Interviewer: The surface this nanobody covers is a helix and its neighboring strands and loops on UPF0102 protein ENQ61_04885, from Chloroflexota.

The target is: MANTKSTKHTPNKHHTGQRGETAAAAYLQANGYTIVGMNWRCKVGEIDIIARAADGLYVFVEVRTRESIDTAFESVTPHKREKMIRAAYAYADIHPDADENWRIDVIAVVLTLDQPIIQHVQDALDW

The starting binder is: QVQLVESGGGLVQAGGSLRLSCGASGTILRRYIVGWYRQASGKQRELVASIHNGRRTKYADSVKGRFTISRDNAKNTVYLQMNSLKPEDTAVYYCKASRYTVEGEEEYWGQGTQVTVSS

Predicted complex (target, then binder):
């Protein structure tokens, strides 16, 4: 299987994103969050992870998987921030228990051969 | 039909204060991003302040420390408290309410209220 050798050492963008989101979800669960959903999509945007903090706050998480923590955070452009905000409002519009009870977080993930490197920034958008 | 109505504008001397109100009919503002914009004669409309869910607010640099946006959900009203007014604050002030749903974006504007600050 020639493809198997190439894929093992150079993960493609799709696999990298899925592995990053899985790592971020595991991190959140280990830190007391409950995962409500993943890869939520609507006409105005998308949310990578929907979680609830221990106090019941909805936390909408953008996962950025890159080669470094700095590169991951730099990839959160003004346009991406706007899309994240739109998606958060759209989710809250149809989920009454999230109404006015949410925040947006960013999780940077660097995948390694062993444990992923994760940095979690809570309330990561300037409002 | 959704309507936004601004009130509280008027003539005030420099250093004075005014409180603008944005009331809504036909909808409930707590689900909206609500912003105050202003347009001086011959200039483009600019954001002055906005309030999002919870207590998150934004302010233009020119009004930070002088203006405060707030929301009273029970009265379905958003306020702009304007203190230490300057002649440069003279403008028509507009309320904007915007909302994102799973189907798209809704946006509404009021007709505006004049604020005139004399020296």
């Amino acid at each position: 299987m020639a493809n198997t050798k190439s894929t093992k050492h150079t993960p493609n963008k799709h696999h990298t994103g899925q592995r990053g989101e899985t790592a971020a979800a595991a991190y959140l669960q280990a830190n007391g969050y409950t995962i409500v959903g993943m890869n939520w999509r609507c006409k105005v945007g998308e949310i990578d992870i929907i979680a609830r903090a221990a106090d019941g706050l909805y936390v909408f998480v953008e996962v950025r998987t890159r080669e470094s923590i700095d590169t991951a955070f730099e990839s959160v452009t003004p346009h991406k921030r706007e899309k994240m905000i739109r998606a958060a409002y759209a989710y809250a519009d149809i989920h009454p228990d999230a109404d006015e009870n949410w925040r947006i977080d960013v999780i940077a993930v660097v995948l390694t051969l062993d444990q992923p490197i994760i940095q979690h920034v809570q309330d990561a958008l300037d409002w | 039909q959704v309507q936004l109505v601004e009130s509280g504008g008027g003539l005030v001397q420099a250093g004075g204060s005014l409180r603008l109100s944005c009331g809504a009919s036909g909808t409930i503002l707590r689900r909206y991003i609500v912003g105050w914009y202003r347009q001086a004669s011959g200039k483009q409309r600019e954001l002055v302040a906005s309030i999002h869910n919870g207590r998150r607010t934004k302010y233009a640099d020119s009004v930070k420390g002088r203006f405060t946006i707030s929301r009273d959900n029970a009265k379905n009203t958003v306020y702009l408290q304007m203190n230490s007014l300057k002649p440069e604050d003279t403008a028509v002030y507009y309320c904007k309410a915007s909302r994102y749903t799973v189907e798209g974006e809704e946006e509404y504007w009021g007709q505006g209220t004049q604020v005139t600050v004399s020296s």

How do they meet?

Designer: All structures and outcomes here are computed, and no binder has been made or measured. Numbering is sequential along each chain, not by an antibody scheme. Binder I33, H52 and N53 gather around target Y89, while CDR3 lies across the helix and reaches target W40 and C42. Binder arginines pair with target D93, D99 and D123.

Interviewer: What does I28K do in CDR1?

Designer: It is predicted to be tolerated, ranking about the same, and is not kept. Neither side chain makes a lasting contact with the target.

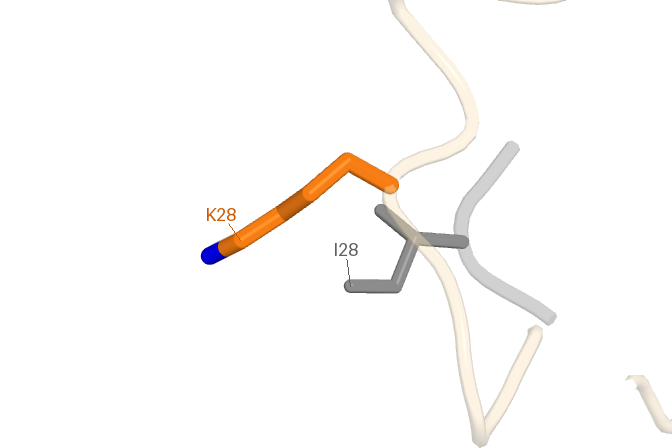
I28K, with no target residue near enough to draw; close-ups show old side chains in gray, new ones in orange and target residues in blue. The close-ups each come from a single predicted structure, whose polar contacts are dashed; only those that persist from model to model count as bonds in the text.

Interviewer: And I33T+Y100V, in CDR1 and CDR3?

Designer: The pair ranks far worse. Originally, I33 rests against target Y89, and binder Y100 against target R86 and Y89. The variant has no reliable placement, and this trial cannot separate the two swaps.

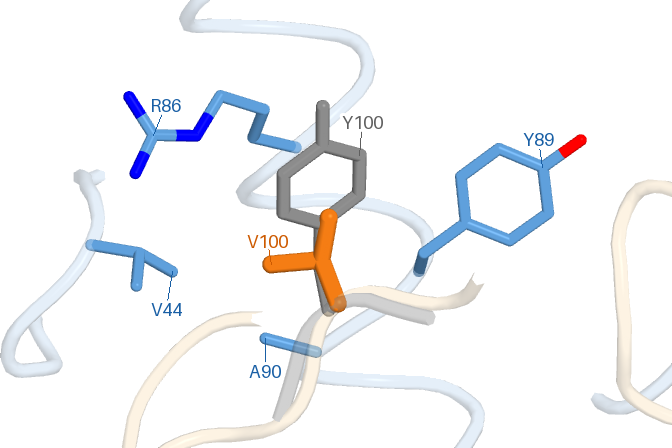
Y100V with target V44, R86, Y89 and A90.

Interviewer: What about T101Q in CDR3?

Designer: It is predicted to weaken binding greatly. Threonine sits against target D93, whereas glutamine leaves the binder's position uncertain. A longer side chain may not fit so close to the helix.

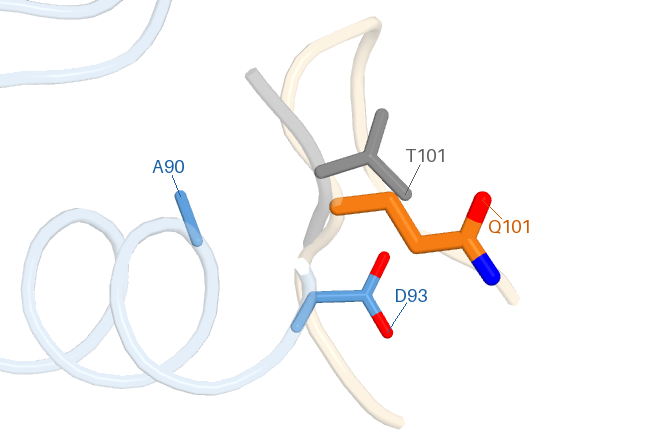
T101Q with target A90 and D93.

Interviewer: How does E107D, further along CDR3, fare?

Designer: It comes out ahead in the prediction and gives the best design so far. Neither acid steadily touches the target, but binder framework residue R71 gains a salt bridge to target E100. Any effect of the shorter side chain seems indirect.

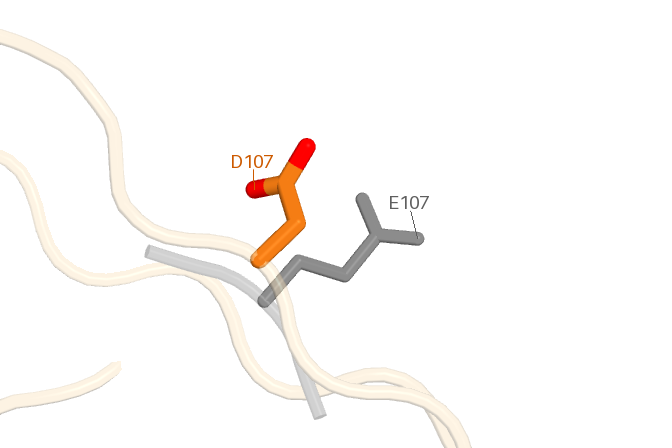
E107D, with no target residue near enough to draw.

Interviewer: What happens with E105Q in the same loop?

Designer: It is predicted to be very damaging. The glutamate only grazes target V44, yet its neutral counterpart yields no dependable pose. That faint contact doesn't explain the loss, though charge might.

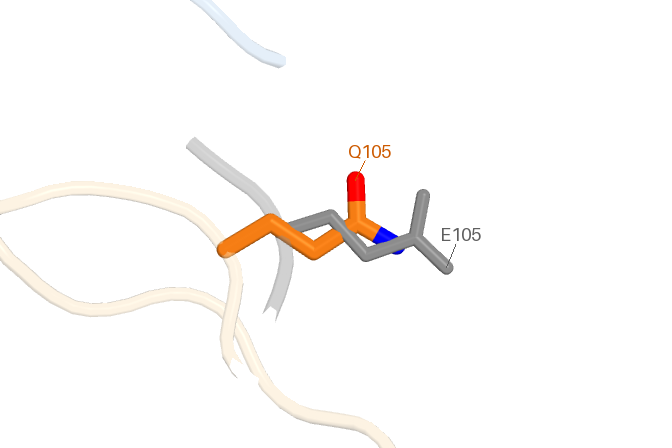
E105Q laid onto the earlier design's pose, with no target residue near enough to draw.

Interviewer: And N53H in CDR2?

Designer: That falls far behind in the prediction. Asparagine hydrogen-bonds through its backbone to target Y89, and also lies against target W102 and bonds to its backbone. Histidine touches both but makes neither bond, perhaps because its ring is too bulky. Binder R71, Y100 and V102 also lose their links to target E100, A90 and I94, respectively.

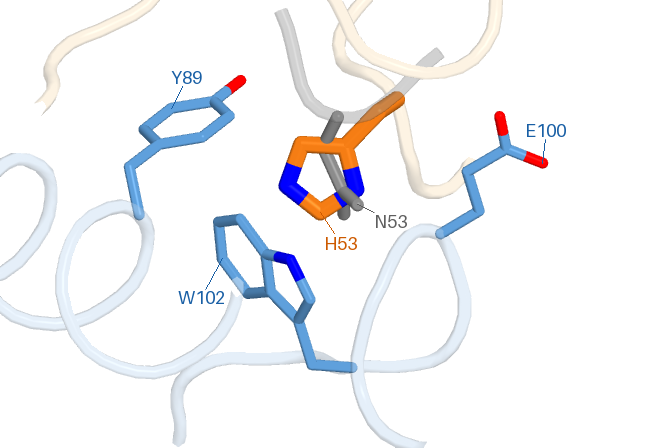
N53H with target Y89, E100 and W102.

Interviewer: What does E105Y do?

Designer: It is predicted to diminish binding sharply. Tyrosine gives up both the negative charge and the light touch on target V44, and its ring finds no steady partner.

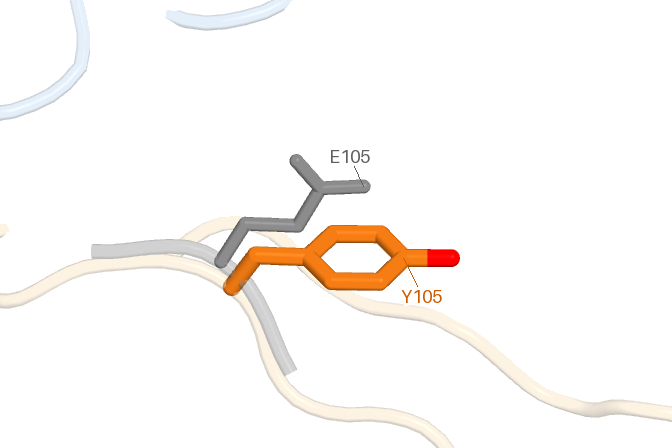
E105Y, with no target residue near enough to draw.

Interviewer: How about R31K in CDR1?

Designer: It ranks about level, so arginine stays. The salt bridge to target D99 goes, with lysine merely brushing that residue and target Y89. Binder T101 gains contact with target D93, which may compensate.

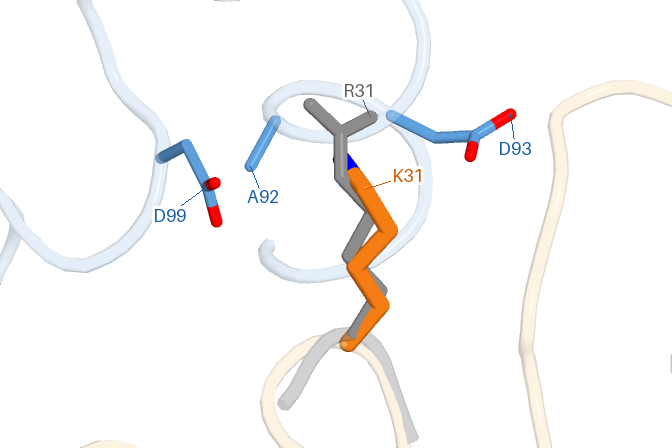
R31K with target A92, D93 and D99.

Interviewer: And I33T alone?

Designer: It ranks far worse. Isoleucine's packing against target Y89 gives way to an uncertain pose. Threonine is smaller and polar, so the ring probably needs a fuller hydrophobic partner. This swap could be enough to explain the earlier pair's result.

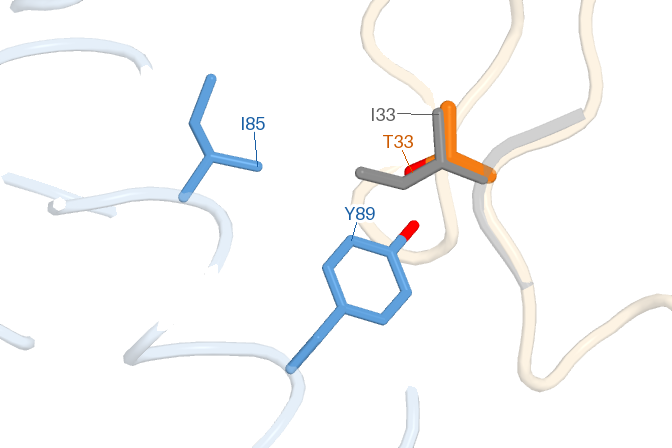
I33T laid onto the earlier design's pose, with target I85 and Y89.

Interviewer: What about Y100E in CDR3?

Designer: It is predicted to be severely damaging. The tyrosine lies against target V44 and R86, hydrogen-bonds to that arginine, and shares a backbone hydrogen bond with target A90. With glutamate, the binder cannot be placed reliably. A charge complementary to arginine apparently cannot replace the ring.

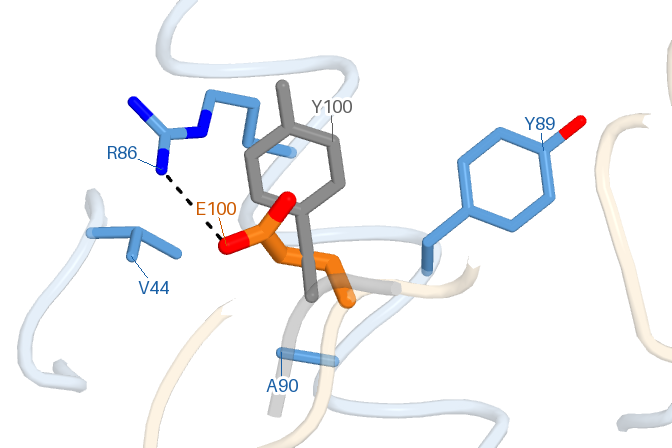
Y100E with target V44, R86, Y89 and A90.

Interviewer: How does N53F fare?

Designer: It comes out behind in the prediction. Phenylalanine keeps the backbone bond to target Y89 and contacts target Y89, E100 and W102. Target E100 trades its salt bridge with binder R71 for one with R30. As with histidine, the bond to target W102's backbone disappears, suggesting that extra packing is a poor substitute.

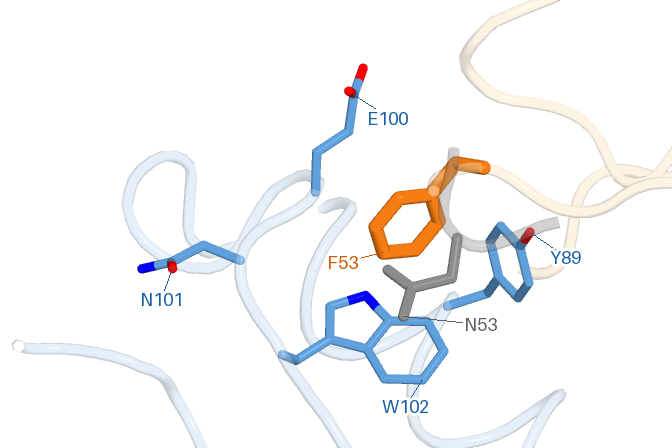
N53F with target Y89, E100, N101 and W102.

Interviewer: And H52K, next door in CDR2?

Designer: Binding is predicted to weaken greatly. Histidine leans on target Y89, while the lysine variant has no trustworthy pose. A flexible, charged chain probably suits that aromatic surface less than a flat ring does.

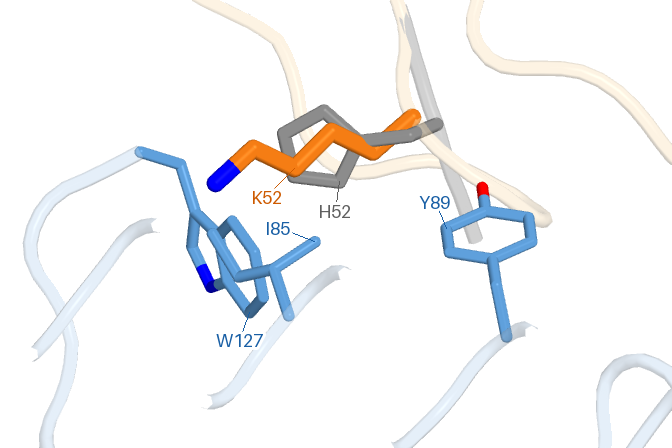
H52K laid onto the earlier design's pose, with target I85, Y89 and W127.

Interviewer: What does I28K+H52F do?

Designer: The pair is predicted to strengthen binding, and both swaps join the best design so far. Binder position 28 still has no steady partner, while phenylalanine keeps target Y89 and adds target I85. Binder G54 gains a backbone hydrogen bond to target E100, which binder R30 stops touching, and T101 settles against target D93. Broader hydrophobic packing is a plausible reason, but no trial isolates H52F.

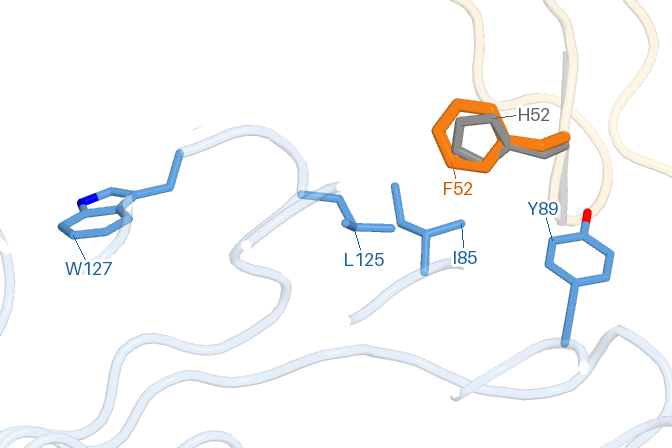
H52F with target I85, Y89, L125 and W127.

Interviewer: What happens with Y100S?

Designer: It ranks far worse. Serine retains the contacts with target V44, R86 and A90. Binder R30 even regains target E100, and binder E105 forms a salt bridge with target R86. These contacts don't explain the drop, although serine presumably buries much less surface than tyrosine.

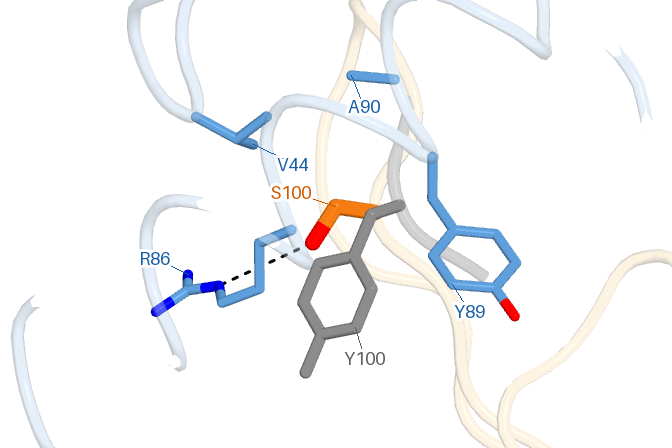
Y100S with target V44, R86, Y89 and A90.

Interviewer: How about Y32L in CDR1?

Designer: It is predicted to be advantageous and is carried forward. Both side chains only skim target Y89. Elsewhere, binder R30 gains packing against target E100, and binder E103 gains a salt bridge to target K43, so leucine may help by letting the loops settle differently.

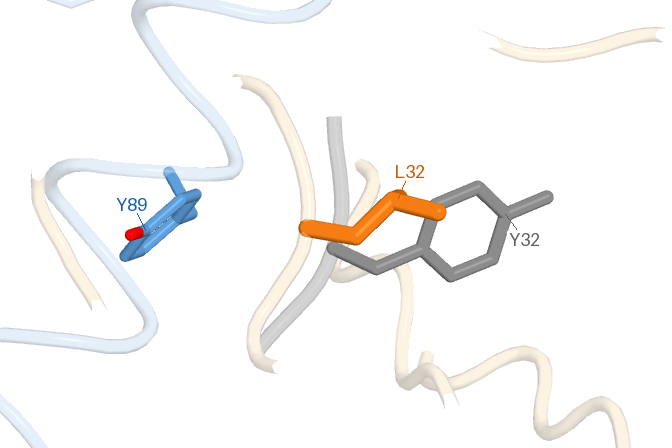
Y32L with target Y89.

Interviewer: And E105Q on this background?

Designer: It ranks worse than the best design so far, a smaller setback than before. Glutamate and glutamine both just brush target V44, so direct contact offers no explanation. Every swap tried here removes a negative charge, which may matter near a basic residue such as target R86.

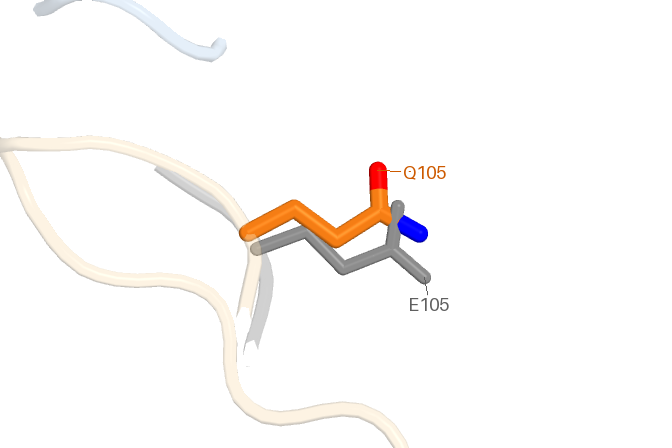
E105Q, with no target residue near enough to draw.

Interviewer: Which design is best overall?

Designer: The one carrying I28K+Y32L+H52F+E107D. It ranks far better than the start, and its interface is predicted with confidence.

Its sequence is: QVQLVESGGGLVQAGGSLRLSCGASGTKLRRLIVGWYRQASGKQRELVASIFNGRRTKYADSVKGRFTISRDNAKNTVYLQMNSLKPEDTAVYYCKASRYTVEGEEDYWGQGTQVTVSS

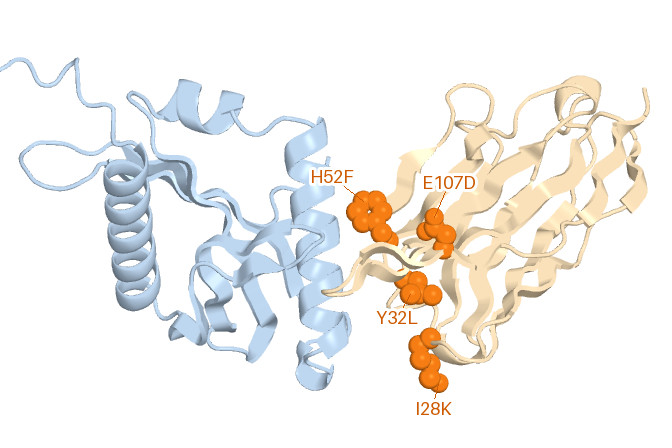
The whole final complex, with the target pale blue, the binder pale orange and side chains that differ from the start as orange spheres.

Interviewer: What does this target want from a binder?

Designer: The predictions favor hydrophobic cover for target Y89, from isoleucine at binder position 33 and phenylalanine at 52, which also reaches target I85. Beside them, position 53 prefers the small, hydrogen-bonding asparagine. In CDR3, they favor tyrosine at 100 against target V44 and R86, and compact threonine at 101. Binder V102, never varied, fits against target W40, C42 and I94.

Complementary charges surround this core. Binder R30 and R31 meet target D99, while binder R56, R71, R99 and E103 meet target D123, E100, D93 and K43, respectively. Leucine at binder position 32, glutamate at 105 and aspartate at 107 are favored despite little or no direct contact.

On the binder, the predictions argue against a small polar residue at 33, lysine at 52, rings at 53, losing the ring at 100, a longer chain at 101 and removing the charge at 105.